# Fitting a nanobody to a HicB antitoxin

A protein surface that mixes charged, polar and nonpolar groups poses a chemical problem: a binder must match its shape while compensating each polar group that loses contact with water. Here that surface belongs to the HicB family antitoxin of a type II toxin-antitoxin system from Lactobacillus helveticus.

Target sequence: MILYFEKFHKNSDNQYEVSFPDLEPYAATYGDTLEEAIQSAHDSLTGYLLTEEDFHEEVPTPTDDPEKFKLKEPNFLVPVQVDLQLEREKEENKLVKKKL

Starting nanobody: QLQLVESGGGLVQPGGSLRLSCEASGFTLSRYQIYWYRQAPGKQRELVAFINPFGGIDYADSVKGRFTISRDNAKNTVYLQMNSLRPEDTAIYYCAKWGKDGGRYRLYWGKGTPVTVSS

In silico complex, binder last:
């Protein structure tokens, strides 16, 4: 289980831009609604972590104190947790078959 | 089908330039983080350049100042402009995006475009 904070910014087109301050510029994404942005951010973080595991094995240490990010209103932080072992097991254990 | 196709590689002398292209089909490229990786013979693939949906960019230290990544959304294409090429830039260059294949997250790779820098 790995946890990073994601930063949300609602842009002038009412989309939710998501970045990960500890990973900048990596894993950034957006969604047209908050729900889509949350899901897209989980997907983007998961893809980044799996890629780094495949090639580099080192990722930045997560910041444990969100106040260090010096956030400005109306931006906000949300914690995102990824289980890399589960995501690998989905790939190997044919979890896709259950969707048929 | 979703595809990434690299082009623009070739043989070039040291100090020369090449522009690589990564054209996407079947998806809107500007919604994704796009990577350029390279792999020299006998070496592990390494990150060269990166661009996110908001124009955030990163480069490997070994190419910083010489390579420029950019995106043309109208052409659904990401470019890698490589200037002041050196023999150590010799590699197969790949563009990649993360994505789901059967519910799994991984980098999708193009077929690669070879670049040879030699005198």
């Amino acid at each position: 289980m790995i946890l990073y904070f994601e930063k949300f910014h609602k842009n002038s087109d009412n989309q939710y831009e998501v970045s990960f301050p500890d990973l900048e510029p990596y894993a950034a994404t957006y969604g047209d609604t908050l729900e889509e942005a949350i899901q897209s951010a989980h997907d983007s973080l998961t893809g980044y972590l799996l890629t780094e595991e495949d090639f580099h094995e080192e990722v930045p240490t997560p910041t444990d104190d969100p106040e260090k990010f010096k956030l400005k209103e109306p931006n906000f932080l949300v914690p995102v947790q990824v289980d890399l072992q589960l995501e690998r097991e989905k790939e190997e254990n044919k979890l896709v078959k259950k969707k048929l | 089908q979703l595809q990434l196709v690299e082009s623009g590689g070739g043989l070039v002398q040291p100090g020369g330039s090449l522009r690589l292209s990564c054209e996407a089909s079947g998806f809107t490229l500007s919604r994704y983080q796009i990577y350029w990786y390279r792999q020299a013979p006998g070496k592990q693939r390494e990150l060269v350049a990166f661009i996110n949906p908001f124009g955030g960019i990163d480069y490997a230290d070994s190419v910083k100042g010489r390579f420029t990544i950019s995106r043309d959304n109208a052409k659904n294409t990401v470019y890698l402009q490589m200037n002041s090429l050196r023999p150590e830039d010799t590699a197969i260059y790949y563009c990649a995006k993360w994505g789901k294949d059967g519910g799994r997250y991984r980098l999708y790779w193009g077929k690669g475009t070879p670049v040879t820098v030699s005198s």

All structures and binding effects are computed, and none has been tested experimentally. Each candidate mutates the template, the best nanobody so far, and is compared with it. Numbering is sequential along each chain rather than by antibody convention; CDR1, CDR2 and CDR3 are the nanobody's binding loops.

## p.Gln33Phe and p.Leu107Asn

Q: What if CDR1 trades an amide for a ring while CDR3 trades leucine for an amide?

A: Predicted affinity is about the same, and the template stays. Neither nanobody can be placed reliably on the target, so old and new contacts are unknown.

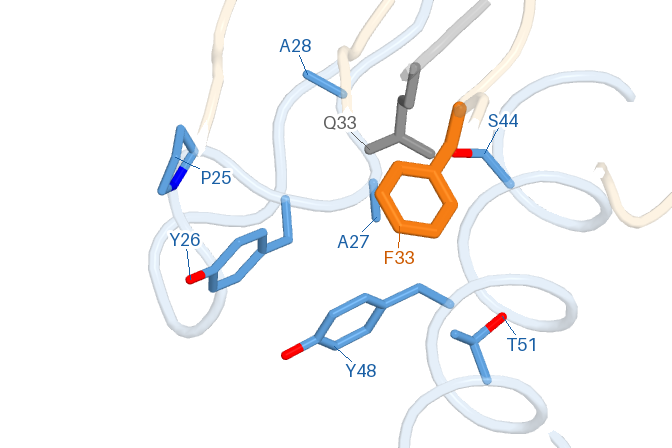
p.Gln33Phe (old side chain gray, new orange) is shown with target Tyr26, Ala28 and Ser44 (blue). Dashes in these pictures mark polar contacts in a single prediction; the text counts only contacts that most of the models share.

## p.Arg31Ile and p.Phe50Tyr

Q: What follows from removing a CDR1 charge and adding a CDR2 hydroxyl?

A: Predicted binding is weaker. Without a dependable pose, the cause remains open.

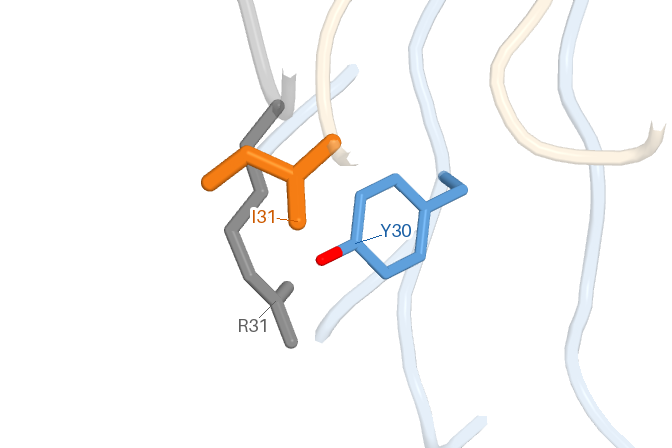
p.Arg31Ile appears with target Tyr30.

## p.Gly56Tyr

Q: How does a large ring fare in place of this CDR2 glycine?

A: Predicted affinity falls. The loop may need glycine's flexibility, though no reliable contacts support that inference.

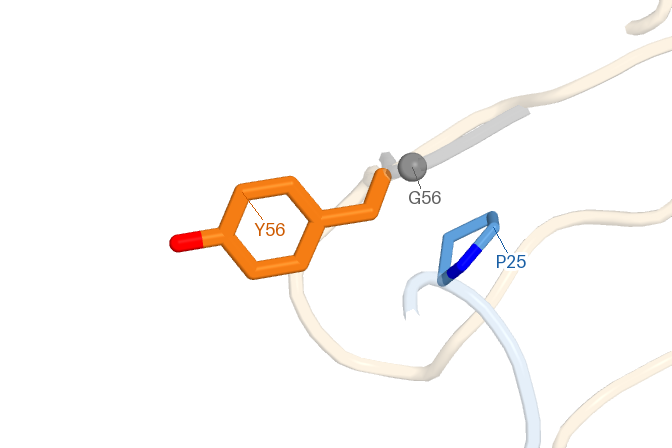
p.Gly56Tyr is drawn with target Pro25.

## p.Gln33Leu and p.Pro53Val

Q: What do branched nonpolar side chains do in CDR1 and CDR2?

A: Predicted binding is essentially unchanged. The pose remains uncertain, and neither mutation is kept.

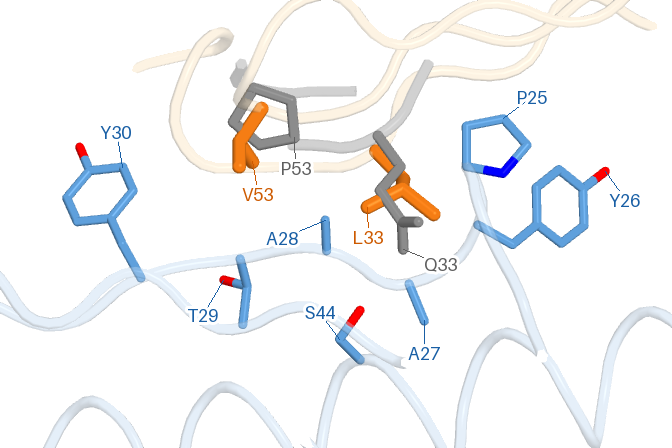
p.Gln33Leu and p.Pro53Val appear with target Pro25 through Tyr30.

## p.Pro53Thr

Q: What if small, polar threonine replaces the rigid CDR2 proline?

A: Predicted affinity holds roughly level, with the placement still unresolved. The template keeps proline.

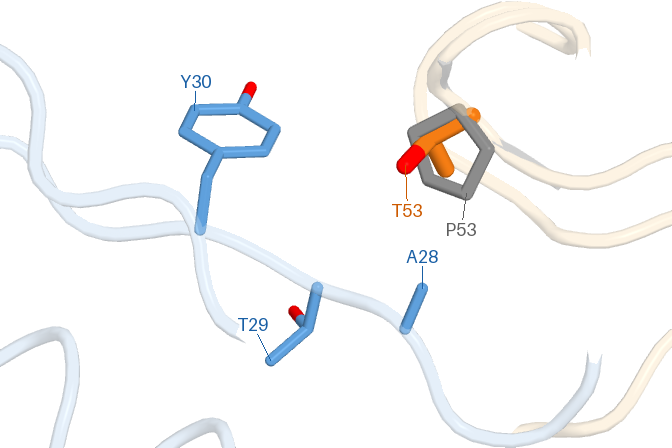
p.Pro53Thr is shown with target Ala28, Thr29 and Tyr30.

## p.Arg31Ile, p.Gly103Ile and p.Leu107Ile

Q: How does isoleucine fare at one CDR1 and two CDR3 positions?

A: The combination is computed to be unfavorable, and no trustworthy interface explains why.

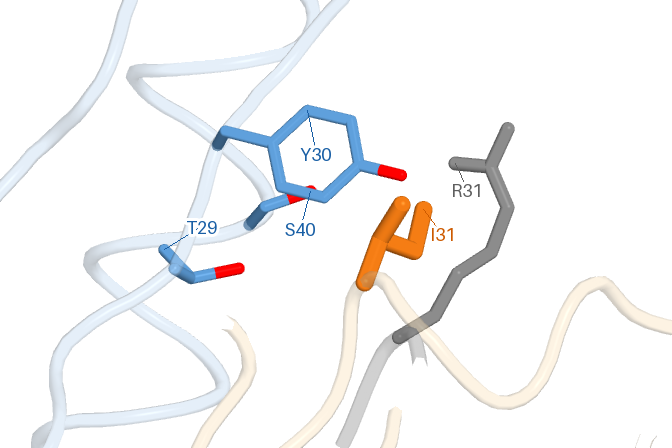
p.Arg31Ile appears with target Thr29, Tyr30 and Ser40.

## p.Gln33Ile, p.Asn52Phe and p.Arg104His

Q: What if amides in CDR1 and CDR2 become nonpolar and a CDR3 arginine becomes histidine?

A: The candidate is predicted to bind more weakly. Its contacts are uncertain, and no single mutation can be blamed.

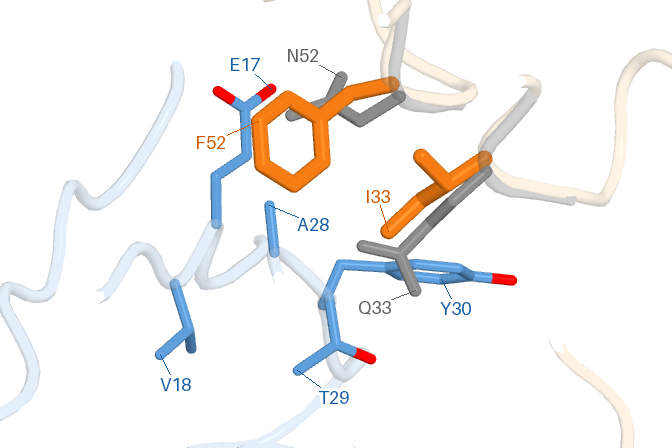
p.Gln33Ile and p.Asn52Phe appear with target Glu17, Ala28 and Tyr30, the old binder overlaid on the new pose.

## p.Arg31Trp and p.Tyr105His

Q: What happens with tryptophan in CDR1 and a smaller ring in CDR3?

A: Predicted affinity decreases, again without a settled pose. The starting nanobody remains the template.

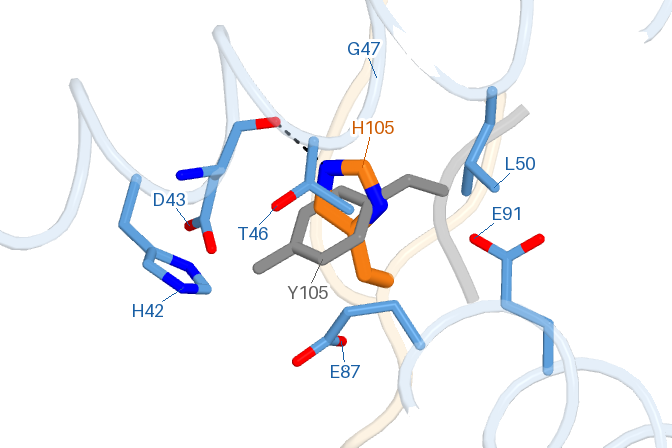
p.Tyr105His is drawn with target Asp43, Glu87 and Glu91.

## p.Tyr105Arg

Q: What if the same CDR3 tyrosine, whose contacts are unknown, becomes positively charged arginine?

A: Predicted affinity rises, and this candidate becomes the template. A defined pose emerges, with Arg105 lying against target Asp43 and Thr46 and forming salt bridges to target Asp43, Glu87 and Glu91. These helical residues make an acidic cluster, which probably anchors arginine's long, charged side chain as neutral tyrosine cannot.

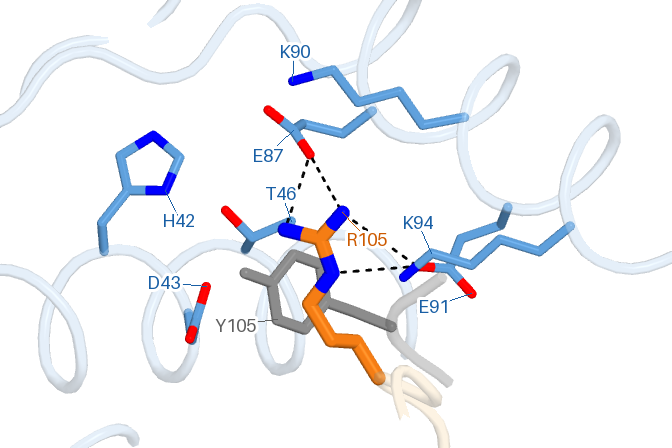
p.Tyr105Arg appears with target Asp43, Thr46, Glu87 and Glu91.

## p.Phe54Tyr

Q: Phe54 in CDR2 rests against target Glu17, Ala28, Thr29 and Tyr30. What does adding a hydroxyl do?

A: Predicted binding is far weaker, and the pose becomes unreliable. The hydroxyl may crowd the site or lose water without finding a hydrogen-bond partner.

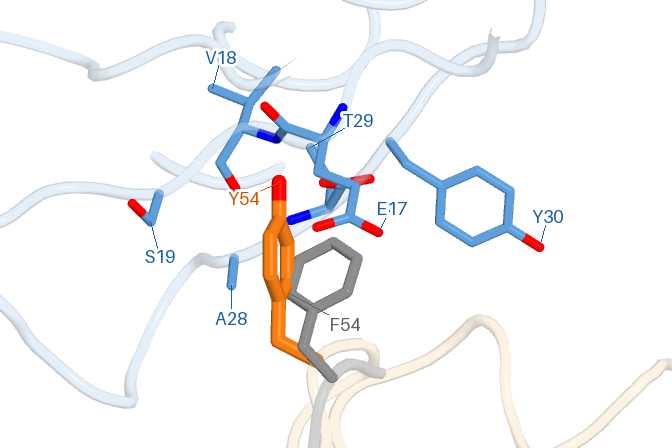
p.Phe54Tyr is overlaid on the earlier pose, with target Glu17, Ala28 and Tyr30.

## p.Pro53Phe

Q: Pro53 in CDR2 only grazes target Ala28. How does phenylalanine compare?

A: The candidate is predicted to bind more tightly and becomes the template. Phe53 covers target Ala28, Thr29 and Tyr30, plausibly burying more nonpolar surface. The pose also shifts: binder Trp98 meets target Tyr48 and Thr51, while binder Gln33 loses hydrogen bonds to target Ser44 and the Ala27 backbone.

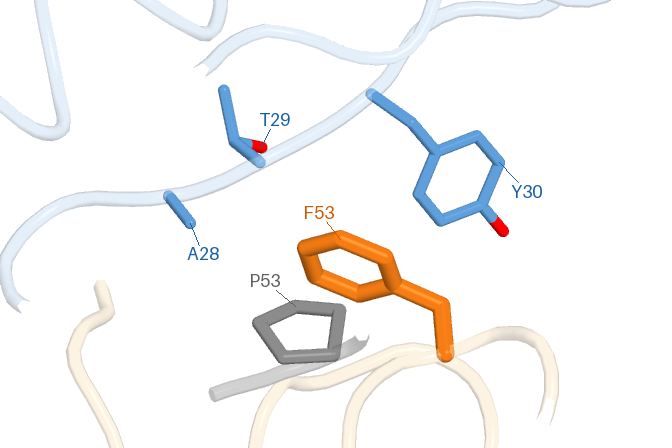
p.Pro53Phe is shown with target Ala28, Thr29 and Tyr30.

## p.Arg31Lys, p.Phe53Tyr and p.Arg106His

Q: Arg31 brushes target Tyr30, and Phe53 covers target Ala28 through Tyr30. Arg106 in CDR3 touches target Leu50 and Thr51 and pairs with target Asp54 and Glu91. What if all three change?

A: Predicted affinity falls sharply, leaving no dependable pose. Lost salt bridges or a buried hydroxyl could contribute, but the effects cannot be separated.

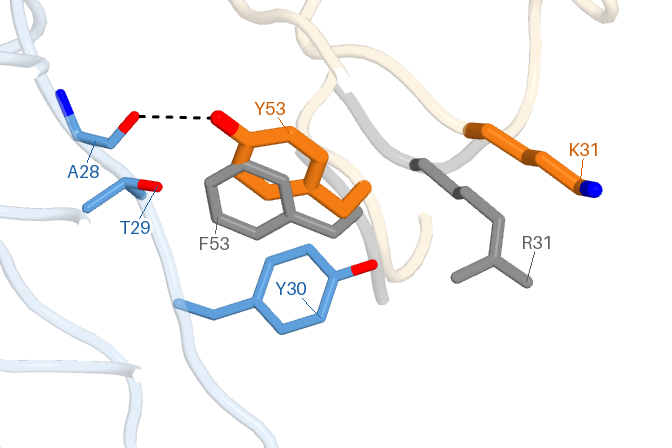
p.Phe53Tyr and p.Arg31Lys appear with target Ala28, Thr29 and Tyr30.

## p.Tyr35His and p.Phe53Tyr

Q: Tyr35 in CDR1 touches target Tyr26 and hydrogen-bonds to the backbone of target Pro25 and Ala27. What if it shortens while Phe53 gains a hydroxyl?

A: The pair is computed to be strongly unfavorable, with uncertain placement. Histidine may not reach that backbone. Both candidates carrying Tyr53 fare badly, although neither isolates it.

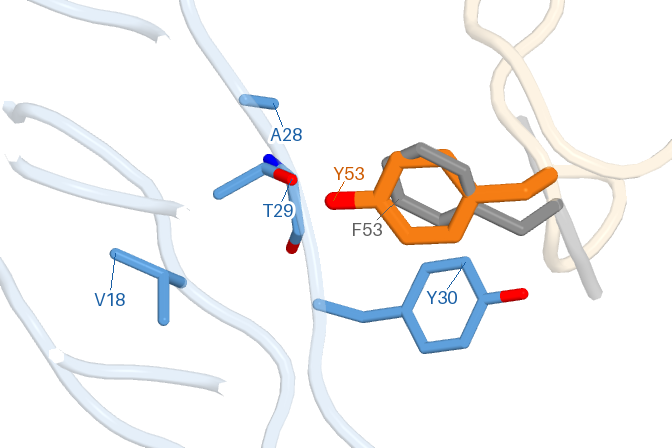
p.Phe53Tyr is drawn with target Val18, Ala28 and Tyr30.

## p.Phe54Met and p.Arg104Ile

Q: Phe54 now contacts target Gln15, Glu17 and Tyr30, while Arg104 skims target Asp54, Glu91 and Leu95. How do methionine and isoleucine compare?

A: Predicted affinity increases, and both mutations enter the template. In a shifted pose, Met54 touches target Glu17, and Ile104 lies against target Lys94 and Leu95. Framework Tyr37 gains target Phe55, while binder Trp98 moves from target Tyr48 and Thr51 to Asp43 and Ser44. Isoleucine may suit the helix's hydrocarbon surfaces, but neither mutation earns sole credit.

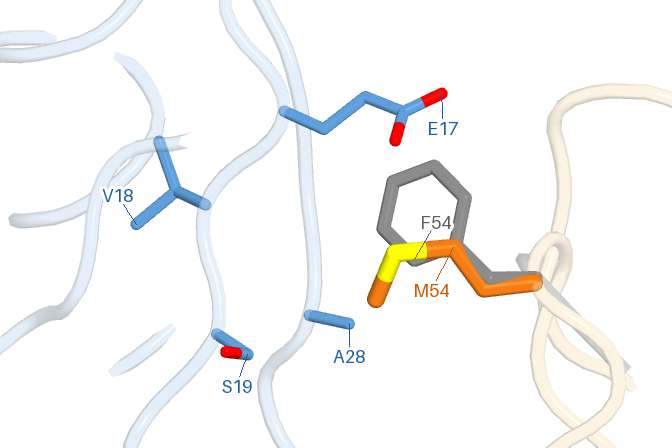
p.Phe54Met appears with target Glu17 and Ala28, the old binder overlaid on the new pose.

## p.Phe53Trp

Q: Phe53 now sits against target Glu17, Ala28, Thr29 and Tyr30. What does a larger ring system do?

A: Predicted binding is weaker, so phenylalanine stays. Tryptophan touches the same residues, leaving the loss unexplained by contacts; its bulk may fit less comfortably.

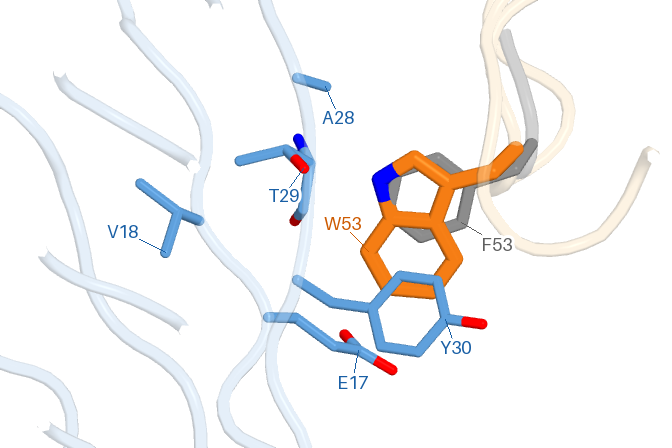
p.Phe53Trp is shown with target Glu17, Ala28 and Tyr30.

## p.Gln33Asn, p.Phe53Ile and p.Met54Phe

Q: Gln33 hydrogen-bonds to the backbone of target Ala28, Phe53 covers the adjoining patch, and Met54 touches target Glu17. What if the first two shrink and the third regains its ring?

A: Predicted binding is stronger, and all three carry forward. Asn33 keeps the hydrogen bond, Ile53 covers target Ala28 through Tyr30, and Phe54 contacts target Glu17 and Ala28. Binder Ile104 gains target Lys98, while binder Arg31 leaves target Tyr30. The CDR2 neighbors may share the space better, though individual contributions are unresolved.

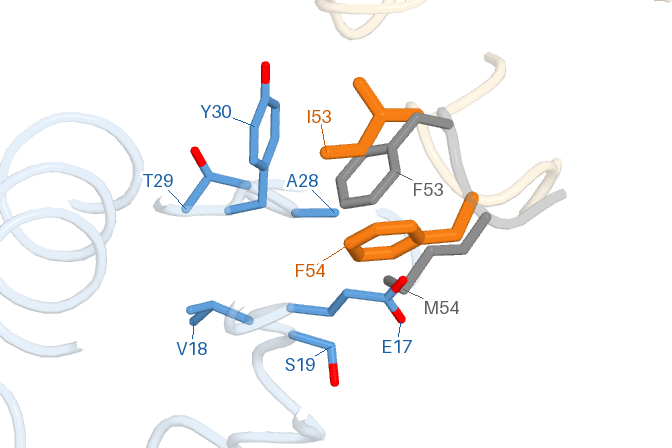
p.Phe53Ile and p.Met54Phe appear with target Glu17, Ala28 and Tyr30.

## p.Phe54Lys

Q: Phe54 lies against target Glu17 and Ala28. What happens with a positive charge here?

A: Predicted affinity decreases steeply. Lys54 forms a salt bridge with target Glu17 but loses target Ala28. The ion pair probably cannot repay the lost ring packing and the cost of stripping water from the charges.

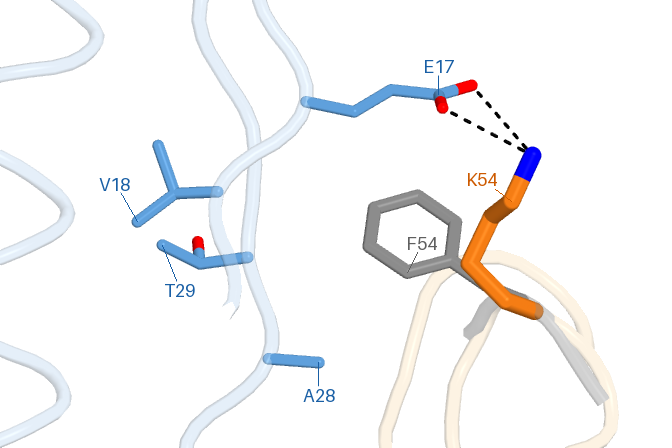
p.Phe54Lys is drawn with target Glu17, Val18 and Ala28.

## p.Asn33Phe, p.Trp98Arg and p.Arg105Tyr

Q: Asn33 bonds to the target backbone, Trp98 in CDR3 covers target Asp43, Ser44 and Gly47, and Arg105 engages the acidic cluster. What if all three are replaced?

A: The candidate is predicted to bind far more weakly, and the template stays. Phe33 loses the hydrogen bond, while Arg98 touches target Gly47 and hydrogen-bonds to target Thr51. Tyr105 lies broadly against the helices but forms no salt bridges. Lost charge pairing is one likely cause among several.

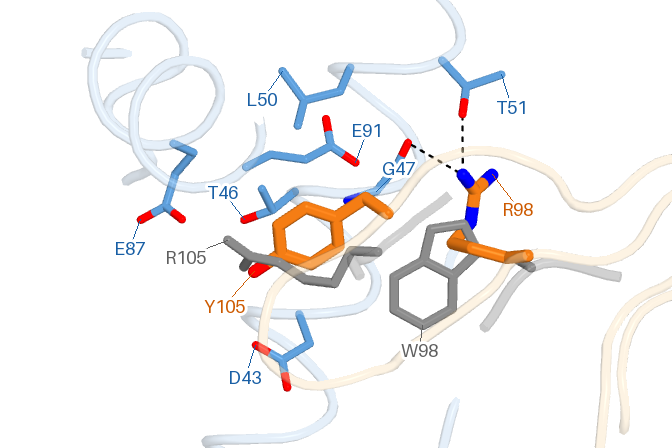
p.Arg105Tyr and p.Trp98Arg appear with target Asp43, Thr51, Glu87 and Glu91.

## What this target wants from a binder

The best design overall: QLQLVESGGGLVQPGGSLRLSCEASGFTLSRYNIYWYRQAPGKQRELVAFINIFGGIDYADSVKGRFTISRDNAKNTVYLQMNSLRPEDTAIYYCAKWGKDGGIRRLYWGKGTPVTVSS

It carries p.Gln33Asn, p.Pro53Ile, p.Arg104Ile and p.Tyr105Arg. It is predicted to bind far more tightly than the start, with moderate confidence in the modeled interface.

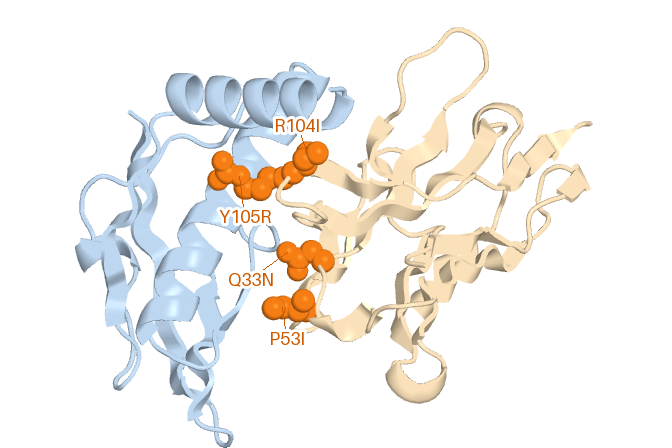
The final complex shows the target in pale blue, the binder in pale orange and side chains differing from the start as orange spheres.

In CDR3, the predictions most clearly favor arginine at 105, facing target Asp43, Glu87 and Glu91. Trp98 and Ile104 add nonpolar contact with the helices, though neither is tested alone. In CDR2, the predictions favor nonpolar side chains against target Ala28 and the nearby strands: isoleucine or phenylalanine at 53, and phenylalanine at 54, where methionine also appears tolerable.

Around these positions, an amide at 33 bonds to the target backbone. Binder Tyr35, Leu47, Phe50 and Asp58 surround target Tyr26, and framework Tyr37 and Trp109 meet target Phe55.

The predictions argue against tyrosine or lysine at binder position 54, tryptophan and possibly tyrosine at 53, and tyrosine at 56. They favor positive charge at the acidic cluster, but not in exchange for the ring beside target Glu17.